The site on this GTP-binding protein from Rhodocyclales posed a problem of mixed chemistry. It was mostly helical surface, with leucines and alanines lying among glutamate, glutamine and lysine side chains. A binder on such a surface has to cover the hydrocarbon while leaving the polar groups either a partner or access to water.

The target sequence was: MFPEYRDLISELKTTDRYFQTLFDKHNTLDQRIKNMESRLEPGTPDEIEVLKKKKLSIKDELYALLQKISLSRAKL

The starting binder was a nanobody (VHH): QLQLVESGGGLVQAGGSLRLSCTASGSTGGMGWFRQGPGKEREFVAYISSNGGSTYYADSVKGRFTISRDNAKNTLYLQMNSLKSEDTAVYYCAALLPKPPTKVVWGKGTRVTVSS

Modelled complex:
């Protein structure tokens, strides 16, 4: 996820609580979708699609946050 | 080469309002406003994502300032309400290039003075 921000992601996972919360939520949804697709957890196709949309929305927010932090750290 | 031009700065009384604009010469990624007060380091004010879906504000301006953008006009706005003397600064527009490598482009700034 976002290879251009790999170093920043590694830092923020341990230093920024809001980022950590979003990152953990993304991973929880990812695992739950995998469990439902493999039938380890019950789920209809519609329920899986709702979770996939939520996961994508969180990914978009993570990207915006990474860009904002990068911009805030930029120097002249 | 992407260029950013700010406008709308000026002198305003405390409690007043002012709207800043920043016109980009082309498409941008996320955009933001920064400010530098007398004798201070440049500080973050507000950020808006490329599609406008995400916004972030510094605590000192939350509830008073609103960032927005009009992508058809390549223009970023900052609506500043309930202005305080502490808001006196040069305000800079900044943009990320739309594609990697991620680079920041800065405007020249526009001066805002809030009188008591």
């Amino acid at each position: 996820m976002f290879p251009e921000y790999r170093d920043l992601i590694s830092e923020l996972k341990t230093t920024d609580r809001y980022f950590q919360t979003l990152f953990d939520k993304h991973n929880t949804l990812d695992q739950r979708i995998k469990n439902m697709e493999s039938r380890l957890e019950p789920g209809t196709p519609d329920e899986i699609e709702v979770l996939k949309k939520k996961k994508l929305s969180i990914k978009d927010e993570l990207y915006a946050l990474l860009q904002k932090i990068s911009l805030s750290r930029a120097k002249l | 080469q992407l260029q950013l031009v700010e406008s709308g700065g000026g002198l305003v009384q405390a409690g007043g309002s002012l709207r800043l604009s920043c016109t980009a010469s082309g498409s941008t990624g996320g955009m933001g406003w920064f400010r530098q007060g007398p004798g201070k380091e440049r500080e973050f004010v507000a950020y808006i994502s490329s599609n406008g879906g995400s916004t972030y504000y510094a605590d000192s301006v939350k509830g008073r300032f609103t960032i927005s953008r009009d992508n058809a006009k390549n223009t970023l706005y900052l609506q500043m309400n309930s202005l305080k003397s502490e808001d006196t600064a040069v305000y800079y527009c900044a943009a990320l290039l739309p594609k990697p490598p991620t680079k920041v482009v800065w405007g020249k700034g526009t001066r805002v003075t809030v009188s008591s």

The structures and binding effects here were all computed, so treat them as plausible estimates that nobody measured. Numbering runs sequentially along each chain, without an antibody scheme. A script chose the swaps, all in the binder, and each round was compared with the reference, meaning the best design up to that point.

## Round 1: positions 32, 49 and 100

With glycine 32 to tryptophan, serine 49 to valine and proline 100 to histidine swapped in, the binder ended up weaker in the prediction. The original residues had only grazed target Leu71, Ala64 and Glu4, respectively. The variant could not be placed reliably on the target. Crowding by the larger side chains was possible, but no single swap could be blamed.

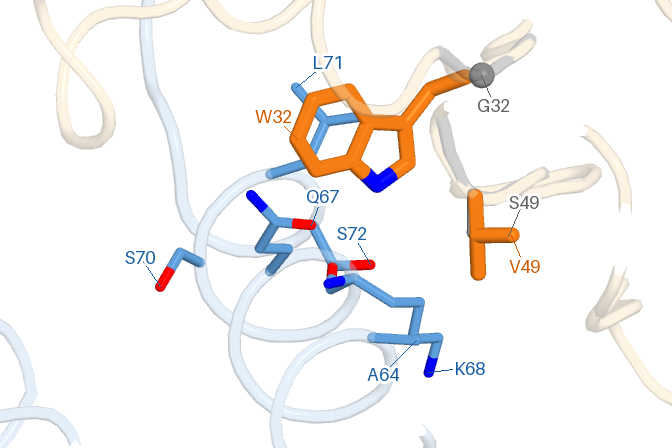
Glycine 32 to tryptophan and serine 49 to valine, overlaid on the reference pose near target Ala64 and Leu71, with old side chains gray, new ones orange and target residues blue. Dashes in these pictures mark polar contacts in a single prediction; the text counts only contacts that most of the models share.

## Round 2: position 102

Here threonine 102 to valine kept predicted binding steady. Threonine had brushed target Tyr5, whereas valine, with a methyl in place of the hydroxyl, rested against both Glu4 and Tyr5. The backbone of binder Gly30 gained a hydrogen bond to target Gln67, while binder Ala94 lost contact with target Leu71. These changes may have cancelled out, and the swap was not kept.

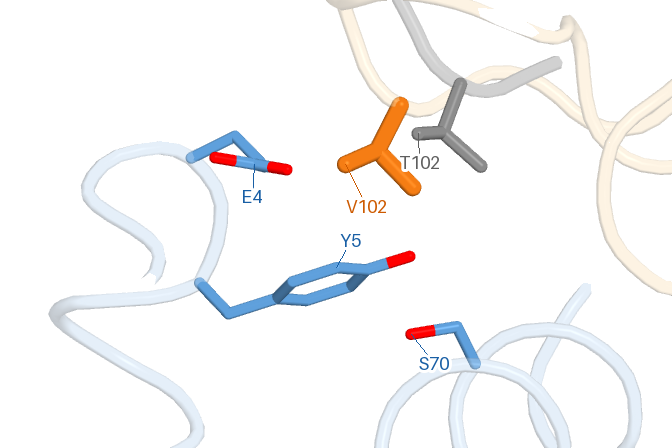
Threonine 102 to valine beside target Glu4, Tyr5 and Ser70.

## Round 3: positions 56, 96 and 102

Under tyrosine 56 to phenylalanine, leucine 96 to aspartate and threonine 102 to phenylalanine, the modelled interface became weaker. Binder Tyr56 had covered target Ala64, Leu65 and Lys68, and binder Leu96 had lain against target Gln67 and Leu71, while Thr102 sat at the binder's contact edge. No dependable pose emerged. Putting a charge beside a leucine may have been costly, but the three effects could not be separated.

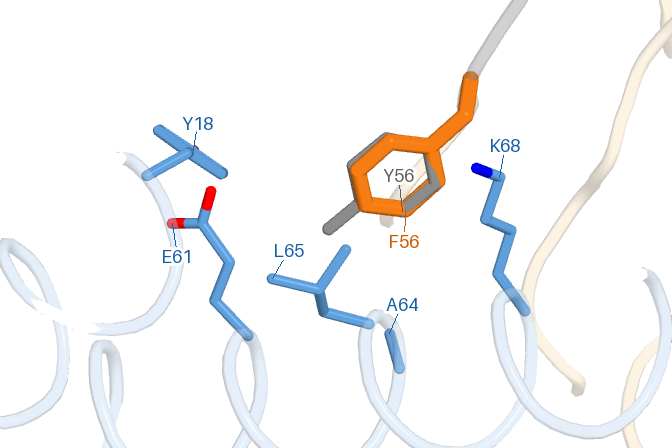
Tyrosine 56 to phenylalanine, overlaid on the reference pose near target Ala64, Leu65 and Lys68.

## Round 4: position 47

Swapping tyrosine 47 to lysine gave a binder predicted to be weaker. The tyrosine had spanned target Ala64, Gln67, Lys68 and Leu71 and hydrogen-bonded to Gln67. The variant's placement was uncertain, but a flexible lysine would presumably replace that broad ring poorly, and it would bring a positive charge near target Lys68.

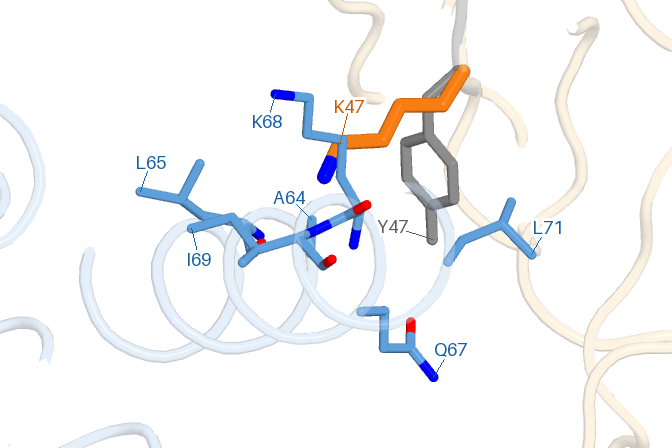
Tyrosine 47 to lysine, overlaid on the reference pose among target Ala64, Gln67, Lys68 and Leu71.

## Round 5: position 47

Here tyrosine 47 to asparagine lowered predicted binding and left no trustworthy pose. Asparagine is neutral, so charge repulsion could not account for both results at this position. The simpler inference was that both swaps removed a ring able to reach across the target helix from Ala64 to Leu71.

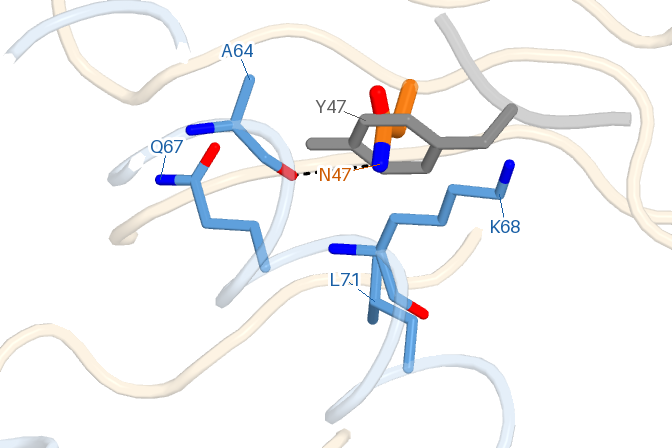
Tyrosine 47 to asparagine with target Ala64, Gln67, Lys68 and Leu71.

## Round 6: position 56

Under tyrosine 56 to asparagine, the interface was expected to weaken. The ring had lain on a largely nonpolar patch made of target Ala64, Leu65 and, presumably, the hydrocarbon stem of Lys68. The new contacts could not be established, but a short polar amide seemed a poor cover for that patch.

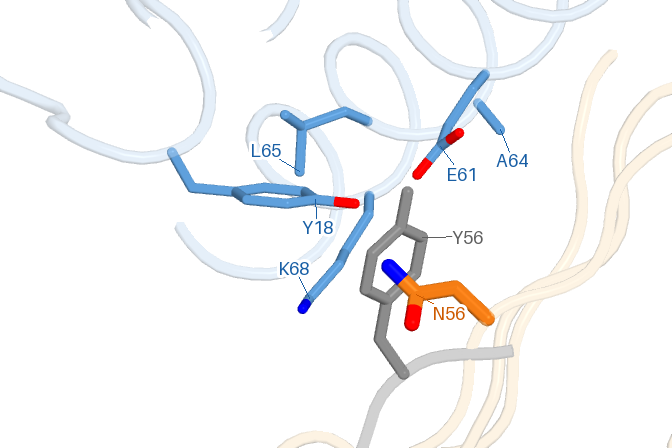
Tyrosine 56 to asparagine near target Glu61, Ala64, Leu65 and Lys68.

## Round 7: positions 49, 50 and 103

With serine 49 to leucine, serine 50 to lysine and lysine 103 to tyrosine swapped in, computed binding ended up weaker. Binder Ser49 had only skimmed target Ala64, and the other two had no consistent target contact. With no reliable pose for the variant either, the contacts did not explain the loss.

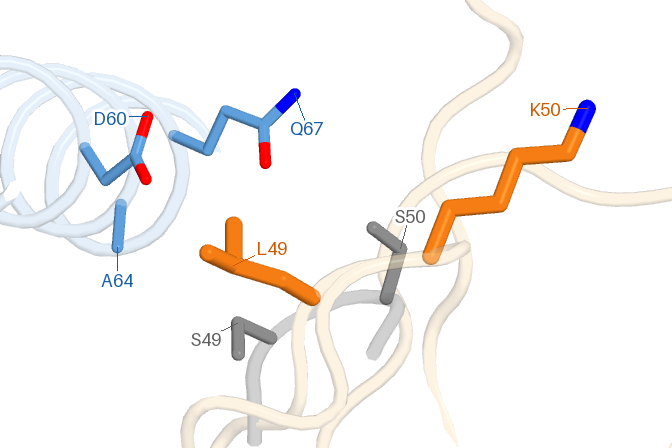
Serine 49 to leucine and serine 50 to lysine near target Asp60, Ala64 and Gln67.

## Round 8: positions 47, 96 and 102

Here tyrosine 47 to tryptophan, leucine 96 to threonine and threonine 102 to phenylalanine lowered expected binding. Binder Tyr47 and Leu96 had both touched target Gln67 and Leu71, so that patch had two partners replaced at once, and the variant found no convincing fit. Whether tryptophan alone could have served at position 47 remained open.

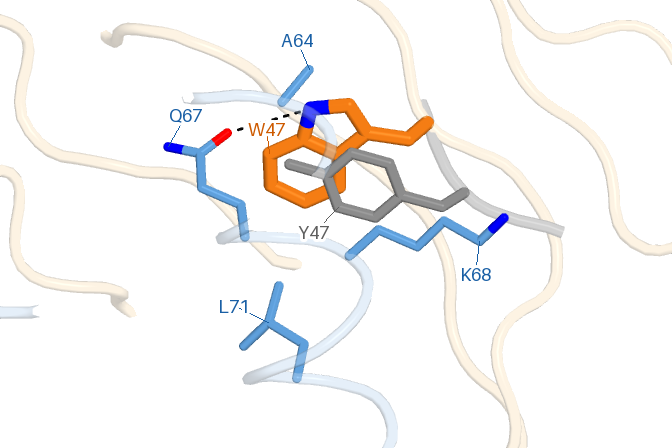
Tyrosine 47 to tryptophan beside target Ala64, Gln67, Lys68 and Leu71.

## Round 9: position 56

Under tyrosine 56 to valine, the predicted interface became weaker, and its geometry was unresolved. Hydrophobic character alone was apparently not enough. Valine is short and branches close to the backbone, so it probably could not cover target Ala64, Leu65 and Lys68 as the ring had.

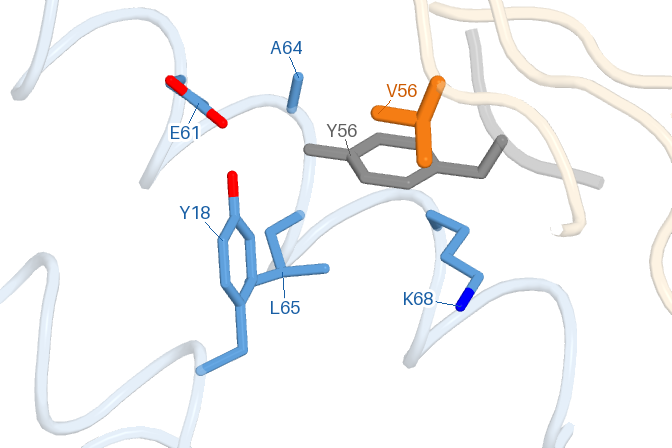
Tyrosine 56 to valine with target Ala64, Leu65 and Lys68.

## Round 10: position 56

Swapping tyrosine 56 to phenylalanine produced a binder predicted to be stronger, and it became the reference. Phenylalanine kept the contacts with target Ala64, Leu65 and Lys68, so no new partner explained the gain. Given the asparagine and valine results, the patch seemed to prefer a full ring, perhaps without a hydroxyl that is costly to take out of water. This also pointed to the other two swaps as the source of the loss in round 3.

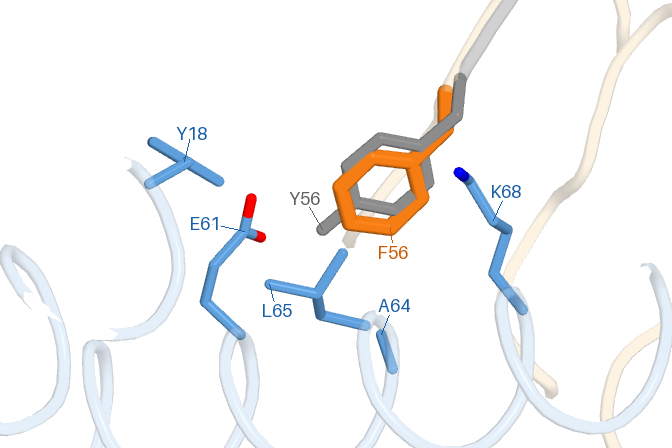
Tyrosine 56 to phenylalanine beside target Glu61, Ala64, Leu65 and Lys68.

## Round 11: positions 30, 50 and 56

Here glycine 30 to alanine, serine 50 to arginine and phenylalanine 56 to tyrosine lowered modelled binding. The alanine reached target Gln67, while the arginine, like the serine, found no lasting partner. The restored tyrosine kept the ring's packing and added a hydrogen bond to target Glu61. Binder Leu96 and Trp106 picked up target Leu71 and Ala74, respectively, and binder Ala94 lost Leu71.

Added contacts therefore did not guarantee a better prediction. The result fitted a preference for phenylalanine at position 56, although the other swaps could have contributed.

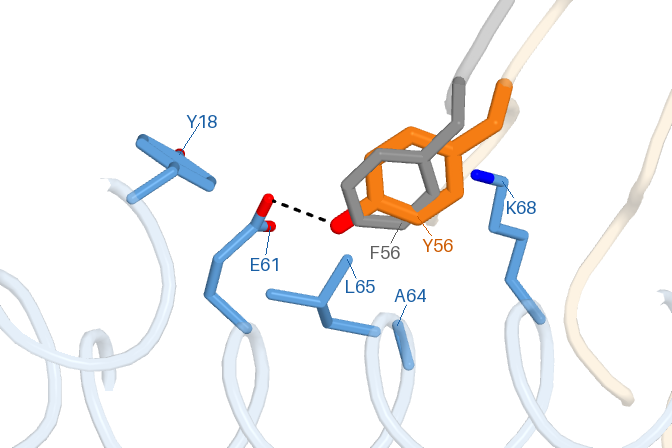
Phenylalanine 56 to tyrosine near target Glu61, Ala64, Leu65 and Lys68.

## Round 12: position 96

Under leucine 96 to asparagine, the computed interface became weaker. In this reference the leucine leaned on target Gln67, and asparagine touched both Gln67 and Leu71 without forming a hydrogen bond. Binder Pro100 and Thr102 gained contact with target Glu4, while binder Ala94 came away from target Leu71. A partly buried amide with no bonding partner was one plausible cost.

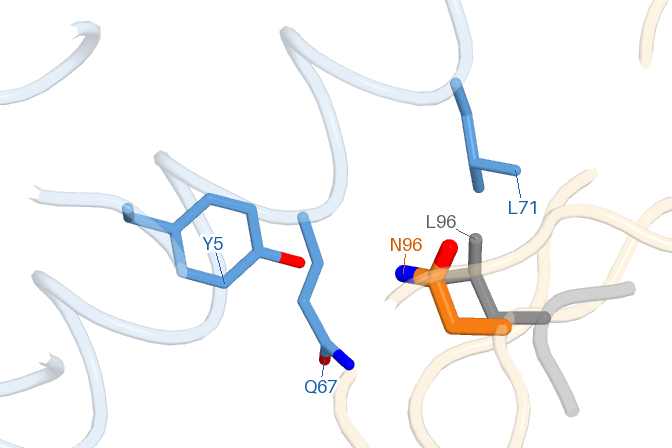
Leucine 96 to asparagine with target Tyr5, Gln67 and Leu71.

## Round 13: positions 29, 96 and 104

With glycine 29 to asparagine, leucine 96 to asparagine and valine 104 to aspartate swapped in, the binder ended up far stronger in the prediction. All three joined Phe56 in the new reference.

Where glycine had made no regular contact, binder Asn29 hydrogen-bonded to target Tyr63 and lay against Gln67. Binder Asn96 kept the contact with target Gln67 and this time hydrogen-bonded to its backbone. Binder Asp104 stayed on target Leu71 but gave up valine's contact with Ala74. Binder Trp106 now met that alanine, and binder Thr102 reached target Glu4.

Since Asn96 alone had been unfavorable, its companions evidently mattered. They may have seated the loop so that the amide found a partner, but the credit belonged to the combination.

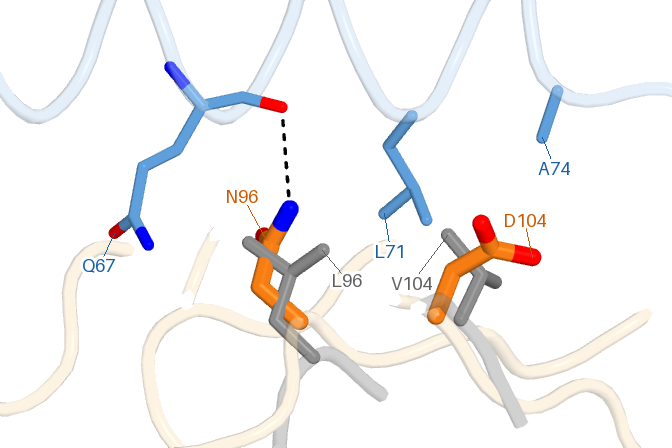
Leucine 96 to asparagine and valine 104 to aspartate beside target Gln67, Leu71 and Ala74.

## Round 14: positions 30, 47 and 56

Here glycine 30 to serine, tyrosine 47 to alanine and phenylalanine 56 to tryptophan lowered predicted binding sharply. The glycine had hardly touched target Gln67, but the tyrosine had covered target Gln67, Lys68 and Leu71, and the phenylalanine target Glu61, Ala64, Leu65 and Lys68. No credible pose remained. Removing one ring while enlarging the other probably disrupted the fit along the helix, though neither change was isolated.

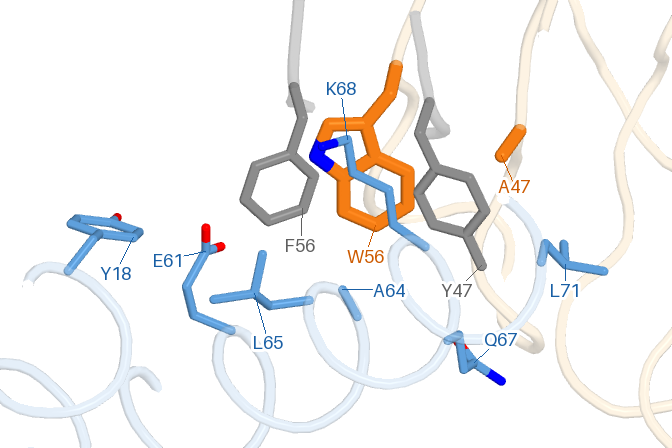
Phenylalanine 56 to tryptophan and tyrosine 47 to alanine along target Ala64, Leu65, Gln67, Lys68 and Leu71.

## Round 15: position 94

Under alanine 94 to methionine, the interface was predicted to become much weaker. The alanine's methyl had sat directly against target Leu71. The variant could not be positioned with any certainty, and the likeliest reading was that methionine had too little room there.

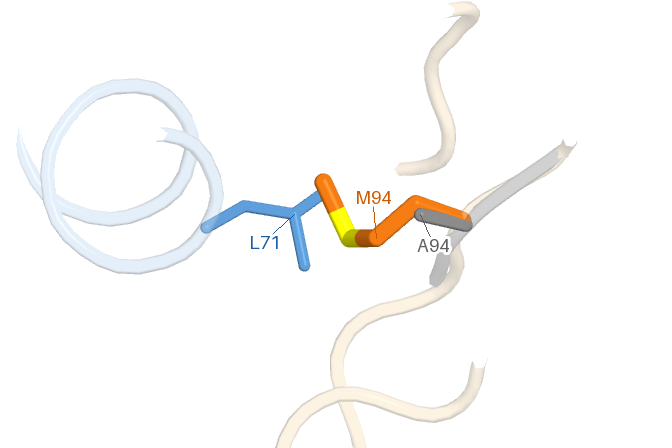
Alanine 94 to methionine, overlaid on the reference pose beside target Leu71.

## Round 16: positions 30, 54 and 56

Swapping glycine 30 to alanine, serine 54 to glutamate and phenylalanine 56 to histidine left a binder expected to be far weaker, with no settled pose. Binder Gly30 had only grazed target Gln67, but binder Ser54 had hydrogen-bonded to target Glu61. Glutamate would replace that donor with a like charge, and histidine would put a more polar ring over target Ala64 and Leu65. Any of the three could have contributed.

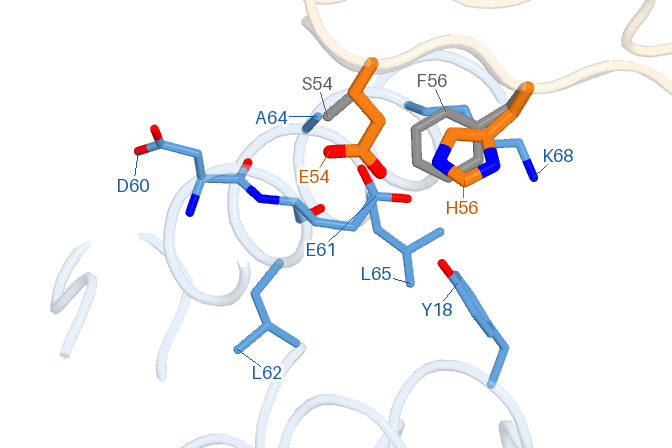
Phenylalanine 56 to histidine and serine 54 to glutamate, overlaid on the reference pose near target Asp60, Glu61, Ala64 and Leu65.

## What the predictions favored

The best design came from round 13 and was predicted to bind far better than the start: QLQLVESGGGLVQAGGSLRLSCTASGSTNGMGWFRQGPGKEREFVAYISSNGGSTFYADSVKGRFTISRDNAKNTLYLQMNSLKSEDTAVYYCAANLPKPPTKDVWGKGTRVTVSS

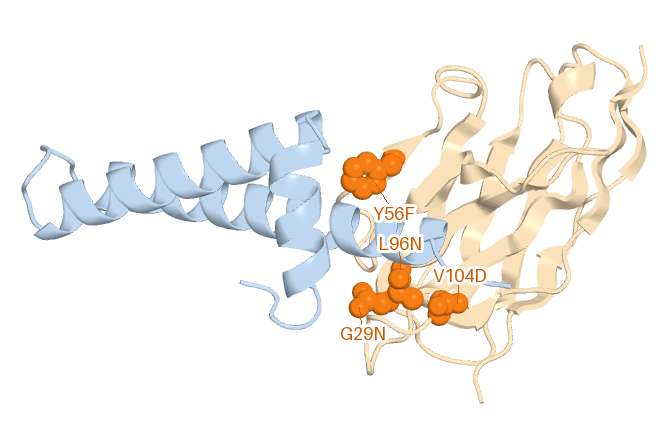
The whole final complex, with the target pale blue, the binder pale orange and side chains that differ from the start as orange spheres.

The predictions favored two binder rings along the target helix: tyrosine at 47 over target Gln67, Lys68 and Leu71, and phenylalanine at 56 over target Ala64, Leu65 and Lys68. Target Leu71 was further enclosed by binder Phe34, Trp106 and a small alanine at 94, while binder Phe44 lay against target Lys68.

Around that core they favored polar groups with partners. Binder Asn29 and Asn96 bonded to target Tyr63 and the Gln67 backbone, and were supported only as a set with binder Asp104. Binder Ser54 bonded to target Glu61, binder Arg42 to the target Ala74 backbone, and the binder Pro101 backbone to target Tyr5, though none of these was tested alone.

The changes to avoid, by these predictions, were losing either ring, adding bulk at 94 and introducing Asn96 by itself. Less certainly, they also argued against an acid at 54 facing target Glu61.